User: The target is the phage integrase SAM-like domain-containing protein from Clostridium luticellarii.

Target sequence: MVKKGRKTGYSIGIVKKEKLLFKGLCVIYFKKCEANGISEYTIRGYKNVLKYFLKFEKNDELYCKEININMFEDFKLYLKHERKVKDITVNSYIRKLTPMLTYGMQLGYIERFPYSYVKRQEVYKDIYTDKELLILLKRS

Starting nanobody: QVQLVESGGGLVQAGGSLRLSCAASGFTVSSYATYWYRQAPGKEREWVAAIRRTRGSTEYADSVKGRFTISRDNAKNTVYLQMNSLKPEDTAVYYCYVYVGGDYWGQGTQVTVSA

Structure prediction before any mutation:
């Protein structure tokens, strides 16, 4: 990890990894965004997605260490099935969630995992023709 | 190796009940969310129910809410779908699904509800 990019009067050693709440990480991230000139409109979008993510987990005390690729993938399904948002809107929410996750990964609070977006895999072999499979696979 | 095997499908009269099983191997069902989907002939696959990891809440599609119950038995590493008050429109192939470092589907089990 690059040490010098994290000097804000706050060090990783102050908060134990097992005790940092994701909400707490995000508050720090929002302050960093303000200092870097990110618009209030953009930050409000991050806050809205954080709210939905914590509601999905039903846990305002979600620790950073609990966040993994499986939870990330389940959140996409929550948005689609329970919030009933369109795929483009799901992807919009994911794009707002990932800066907060990436910040946690850079600081070592969240284990790294790759991101993916909806509509990459609507896989069901019995009903797909070869043409339909090619369309699904072209999503890279 | 992650594997899901559905069972319990069959032919049942309207108003009847069935319990589907999704036997899992290669992962612990209490550590991951598990989903039921179904697909009727000529229709797109649709979500039916979800059970989240330990302390997991359950959620249901509007069309089955109040009639279906998803549950899990951690000792048997199995997720269930109890289907009550079955209707002909519940006729479909039912699939369980999990994301465990990748997408995993069972082979499906046929449910046919006759009038």
């Amino acid at each position: 990890m690059v040490k010098k990019g994290r000097k804000t009067g706050y060090s990783i050693g102050i908060v134990k990894k097992e005790k940092l709440l994701f909400k707490g990480l995000c508050v720090i991230y929002f302050k960093k965004c303000e200092a870097n000139g990110i618009s209030e409109y953009t930050i409000r979008g991050y806050k809205n997605v954080l709210k939905y993510f914590l509601k999905f987990e039903k846990n305002d005390e979600l620790y950073c260490k609990e966040i993994n690729i499986n939870m990330f993938e389940d959140f996409k399904l929550y948005l689609k099935h329970e919030r009933k948002v369109k795929d483009i809107t799901v992807n919009s929410y994911i794009r707002k969630l990932t800066p907060m996750l990436t910040y946690g990964m850079q600081l070592g609070y969240i284990e790294r995992f790759p991101y993916s977006y909806v509509k990459r895999q609507e896989v069901y072999k019995d009903i797909y023709t070869d043409k339909e499979l090619l369309i699904l696979l072209k999503r890279s | 190796q992650v594997q899901l095997v559905e069972s319990g499908g069959g032919l049942v009269q309207a108003g009847g009940s069935l319990r589907l099983s999704c036997a899992a191997s290669g992962f612990t069902v209490s550590s991951y969310a598990t989903y039921w989907y179904r697909q009727a002939p000529g229709k797109e696959r649709e979500w039916v129910a979800a059970i989240r990891r330990t302390r997991g809440s359950t959620e249901y599609a509007d069309s089955v809410k109040g009639r279906f119950t998803i549950s899990r038995d951690n000792a048997k590493n199995t997720v269930y779908l109890q289907m009550n008050s079955l209707k002909p429109e519940d006729t479909a192939v039912y699939y369980c699904y999990v994301y465990v470092g990748g997408d995993y589907w069972g082979q499906g089990t046929q449910v046919t509800v006759s009038a």

Every structure and effect on binding here is computed, a judgment from a structure prediction model's view of the interface rather than a measurement.

What happens with arginine in place of the nanobody's Ala33 and tryptophan in place of Tyr97?

Model: Predicted affinity is much lower. In the starting design, our template, Ala33 in CDR1 grazes target Asp74, and Tyr97 in CDR3 rests against target Leu77. The variant has no reliable placement; either larger side chain may crowd the interface.

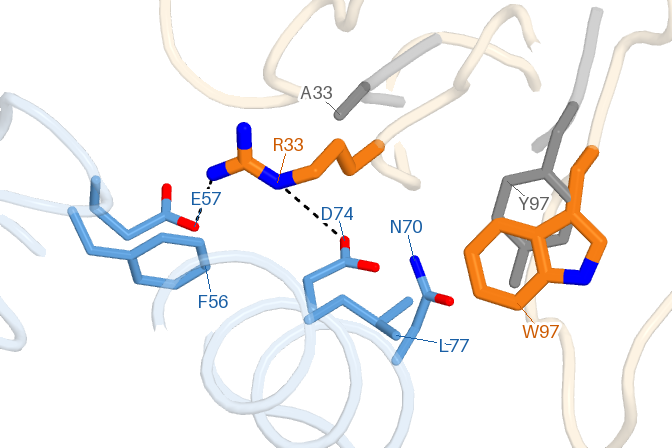
Arginine and tryptophan in place of Ala33 and Tyr97, with old side chains gray, new ones orange and target residues, including Asp74 and Leu77, blue. Dashes in these pictures mark polar contacts in a single prediction; a bond that most other predictions lack is treated as absent in the text.

User: And asparagine in place of Arg52?

Model: This variant is far less likely to bind, by the model. Arg52 in CDR2 lies against target Phe56 and forms a salt bridge with target Glu82. Short, neutral asparagine probably cannot do both jobs, and no convincing complex emerges.

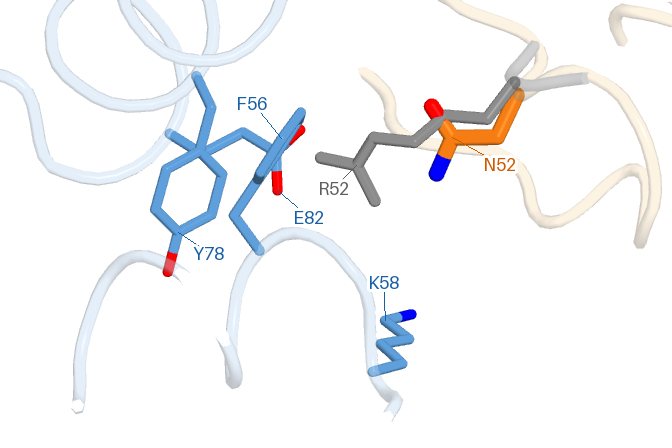
Asparagine in place of Arg52, overlaid on the template's pose, with target Phe56 and Glu82.

User: What about isoleucine in place of Val100 and lysine in place of Asp103?

Model: Predicted affinity is lower. In CDR3, isoleucine only brushes target Asn70, as valine does, and neither residue at 103 makes a lasting contact. The nanobody shifts and its Tyr97 leaves target Leu77, for reasons the contacts don't reveal.

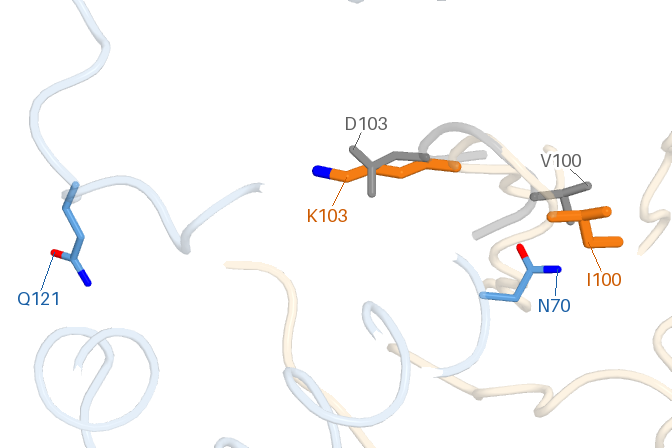
Isoleucine and lysine in place of Val100 and Asp103, with target Asn70 and Gln121.

User: Lysine in place of Arg53, with glycine in place of Ser57?

Model: Binding is much less likely, by the model. In the template's CDR2, Arg53 pairs with target Glu57 and Ser57 touches target Lys58; the variant cannot be placed with confidence. Lysine keeps the charge, so arginine's shape may matter, or glycine may loosen the loop.

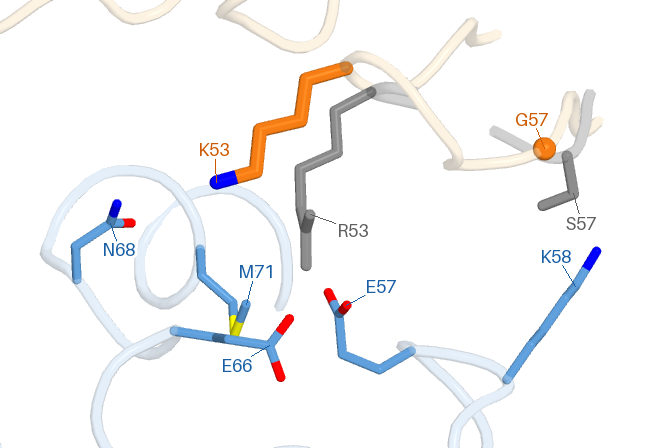
Lysine and glycine in place of Arg53 and Ser57, with target Glu57 and Lys58.

User: How does glutamate in place of Tyr32 fare?

Model: It gives far lower predicted affinity. Tyr32 in CDR1 leans on target Asn70, and with glutamate the binding mode becomes uncertain. Losing the ring could be responsible, as could bringing negative charge to a site rich in acidic residues.

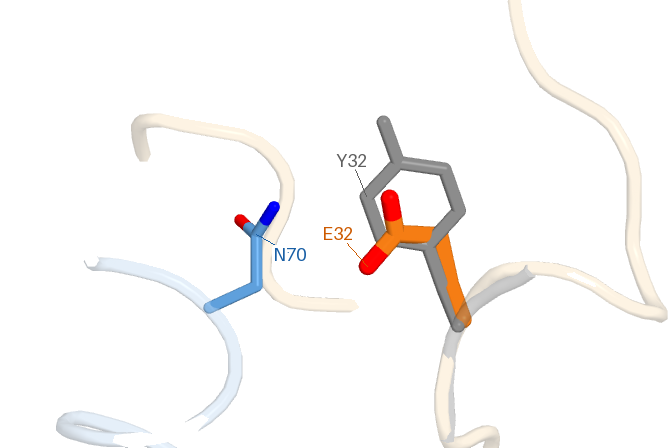
Glutamate in place of Tyr32, overlaid on the template's pose, with target Asn70.

User: What about asparagine in place of Thr54 and tyrosine in place of Gly101?

Model: Predicted affinity is higher, and this variant becomes the template. Tyr101 in CDR3 keeps glycine's backbone hydrogen bond to target Asn70 and adds packing against target Ile69 and Asn70, although the nanobody's Tyr97 eases away from target Leu77. Position 54 in CDR2 has no stable contact before or after, so the new ring is the likelier cause, but the substitutions are not tested separately.

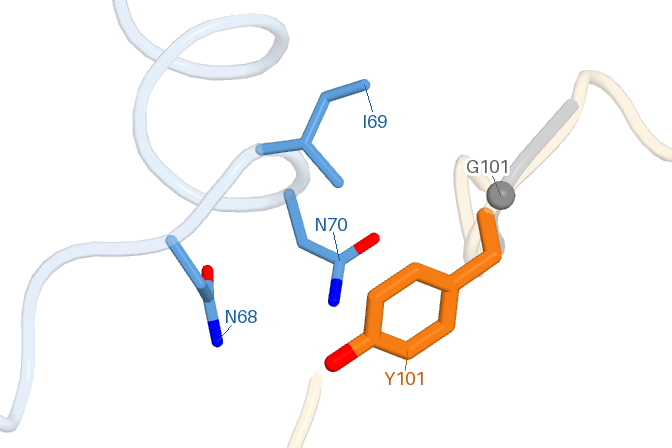
Tyrosine in place of Gly101, with target Ile69 and Asn70.

User: Tryptophan in place of Tyr32, plus serine in place of Asn54?

Model: The model makes this variant far less likely to bind and finds no dependable pose. Tyr32 contacts target Asn70 while Asn54 has no steady partner, so tryptophan's bulk is a plausible, unproven cause.

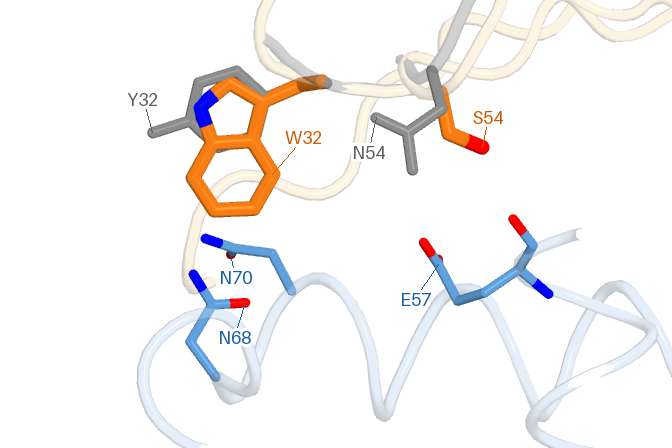
Tryptophan and serine in place of Tyr32 and Asn54, overlaid on the template's pose, with target Glu57 and Asn70.

User: And phenylalanine in place of both Tyr35 and Tyr99?

Model: Predicted affinity is sharply lower. Tyr35 in CDR1 hydrogen-bonds to target Asp74 and lies against it and Leu77, while Tyr99 in CDR3 covers target Ile69, Asn70 and Glu73. Only the hydroxyls are removed, yet no clear pose remains. Losing the bond to Asp74 may explain this, though either position could contribute.

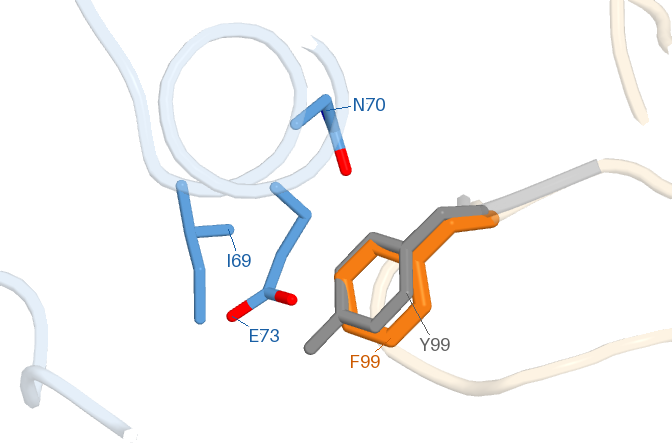
Phenylalanine in place of Tyr99, overlaid on the template's pose, with target Ile69, Asn70 and Glu73.

User: Leucine in place of Tyr32, with lysine in place of Glu59?

Model: By the model, binding is much less likely. Glu59 in CDR2 sits against the like-charged target Glu82, so lysine looks attractive, yet the variant has no trustworthy placement. Losing the ring on target Asn70 may outweigh any benefit, or target Lys58 may repel the lysine.

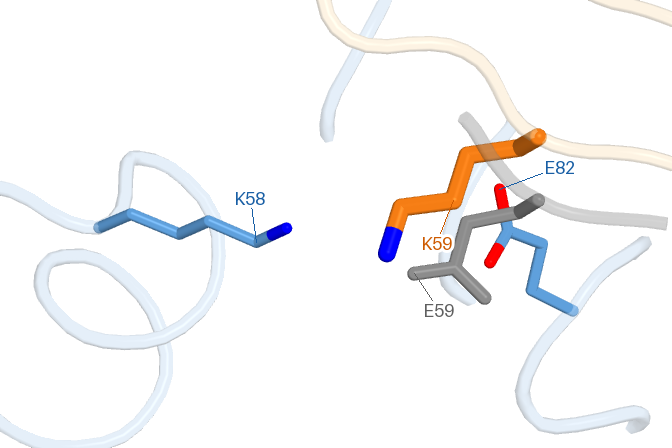
Lysine in place of Glu59, with target Lys58 and Glu82.

User: What about isoleucine in place of Tyr32 and asparagine in place of Arg52?

Model: Predicted affinity is far lower. The template uses Tyr32 against target Asn70, and Arg52 against target Phe56, Tyr78 and Glu82; the variant's contacts are unresolved. Asn52 alone already has a similar effect, so this says little about isoleucine.

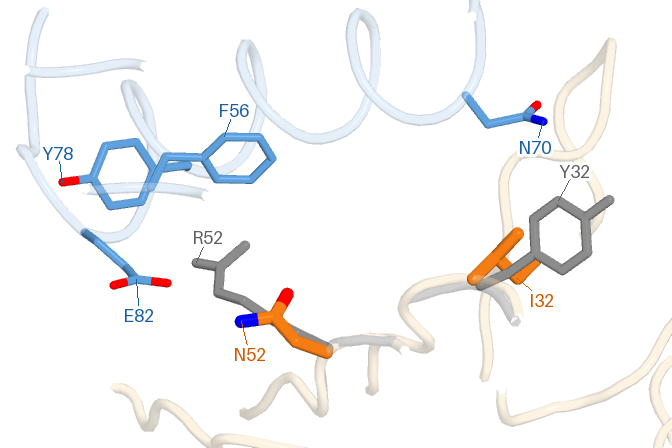
Isoleucine and asparagine in place of Tyr32 and Arg52, overlaid on the template's pose, with target Phe56, Asn70, Tyr78 and Glu82.

User: Histidine in place of Tyr32, with proline in place of Glu59?

Model: This variant is more likely to bind, by the model, and both substitutions enter the template. His32 keeps a flat ring against target Asn70, while Pro59 keeps the contact with target Glu82 without the negative charge. Relief of that repulsion is a reasonable explanation, though histidine may contribute too.

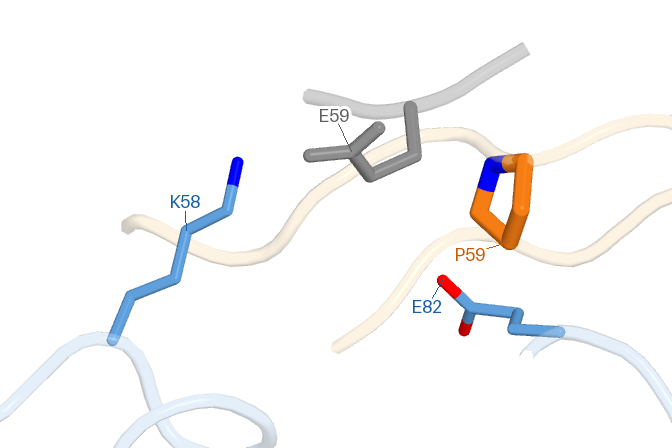
Proline in place of Glu59, with target Lys58 and Glu82.

User: And asparagine in place of Tyr99 with phenylalanine in place of Tyr101?

Model: The pair leaves predicted affinity much lower. Both tyrosines touch target Ile69 and Asn70, but Asn99 retains only target Glu73, and Phe101 only target Ile69, without the backbone hydrogen bond. The nanobody also loses Tyr35's packing against target Asp74 and Arg53's salt bridge to target Glu66, suggesting that CDR3 steadies the wider interface.

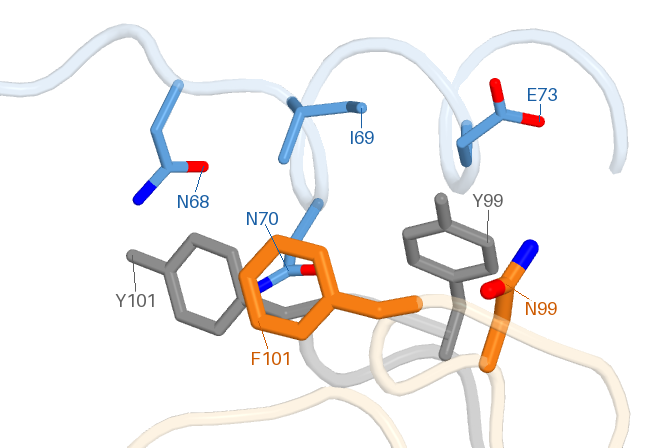
Asparagine and phenylalanine in place of Tyr99 and Tyr101, with target Ile69, Asn70 and Glu73.

User: What does threonine in place of Ser57 do?

Model: Predicted affinity is about the same, so the template keeps serine. Ser57 now only skims target Lys58 and Glu82, and threonine skims Lys58 alone. The extra methyl group apparently adds little.

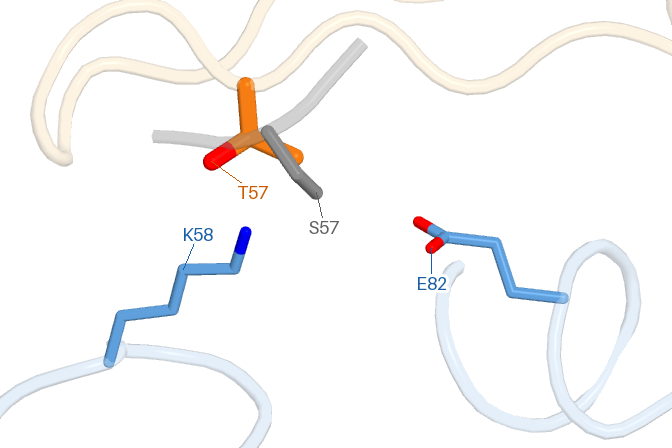
Threonine in place of Ser57, with target Lys58 and Glu82.

User: Proline in place of Tyr97?

Model: Binding becomes far less likely, by the model. Tyr97 hardly reaches target Leu77, and proline has no lasting contact. Yet the nanobody moves, and its Tyr35, Tyr37 and Tyr101 lose their packing against target Asp74, His81 and Asn70, respectively. Proline may distort the strand leading into CDR3.

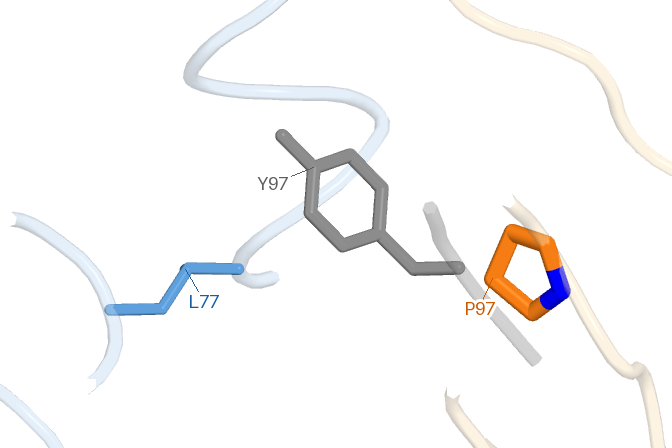
Proline in place of Tyr97, with target Leu77.

User: Asparagine in place of Ser57?

Model: Predicted affinity is higher, and the substitution joins the template. Where serine makes only glancing contacts, Asn57 hydrogen-bonds to the backbone of target Phe56 and settles against target Lys58. Hydrogen bonds also appear from the nanobody's Asn54 to the backbone of target Glu57, and from its Gly56 backbone to target Lys58. The amide seems to reach a partner that serine and threonine cannot, helping seat CDR2.

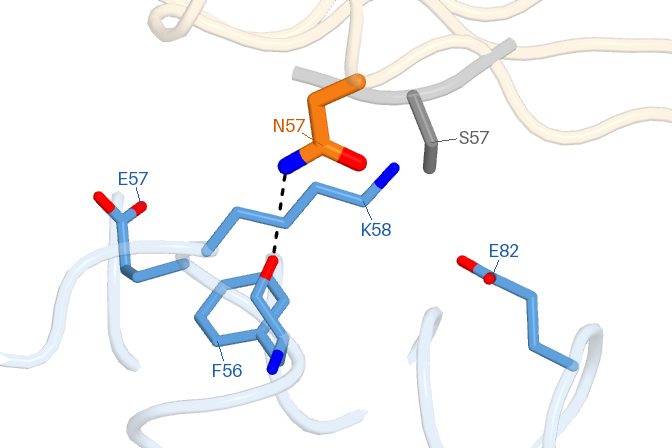
Asparagine in place of Ser57, with target Phe56, Glu57 and Lys58.

User: What about glycine in place of Pro59 and asparagine in place of Tyr99?

Model: This variant's predicted affinity is much lower. Proline's packing against target Glu82 dwindles to a light touch, and Asn99 loses target Ile69 and only grazes Asn70 and Glu73. Framework Trp47 gains contact with target Glu82, but Tyr35 no longer rests against target Asp74. Both smaller residues probably leave the surfaces less well matched.

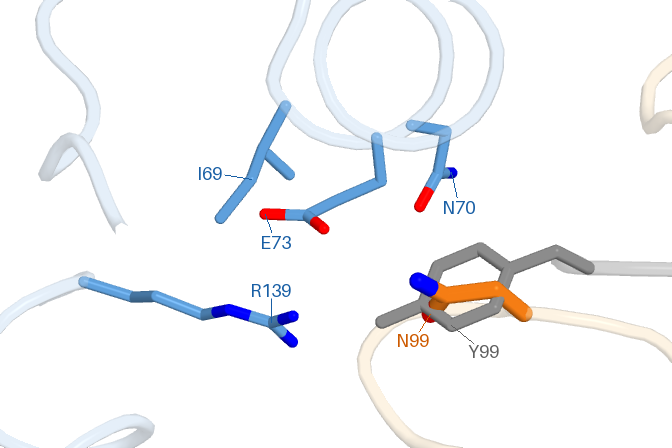
Asparagine in place of Tyr99, with target Ile69, Asn70 and Glu73.

User: Which design is best overall, and what does this target want?

Model: The current template, carrying His32, Asn54, Asn57, Pro59 and Tyr101, has a confidently modelled interface and far higher predicted affinity than the start.

Its sequence: QVQLVESGGGLVQAGGSLRLSCAASGFTVSSHATYWYRQAPGKEREWVAAIRRNRGNTPYADSVKGRFTISRDNAKNTVYLQMNSLKPEDTAVYYCYVYVYGDYWGQGTQVTVSA

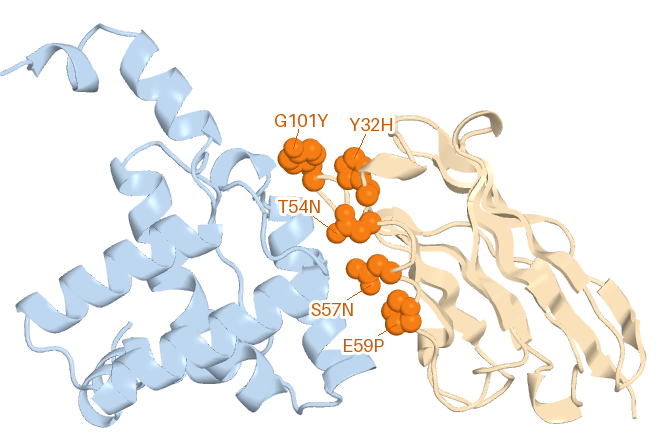
The whole final complex, with the target pale blue, the nanobody pale orange and side chains that differ from the start as orange spheres.

The predictions favor rings around target Ile69 and Asn70: tyrosines at nanobody positions 99 and 101, and histidine at 32, which hydrogen-bonds to Asn70 in this design. Tyr35 and framework Tyr37 supply both packing and hydrogen bonds to target Asp74 and His81, respectively, with the nanobody's Trp47 also against His81.

In CDR2, they favor Arg52 for target Glu82, Arg53 for target Glu57 and Glu66, asparagines at 54 and 57 to meet the target's backbone, and uncharged proline at 59. Framework Asp62 adds a salt bridge to target Lys84.

They argue against asparagine at 52, glutamate at 32 and proline at 97. Shrinking Tyr99 or removing the hydroxyls of Tyr35 and Tyr99 also looks unfavorable, though that evidence comes only from paired substitutions.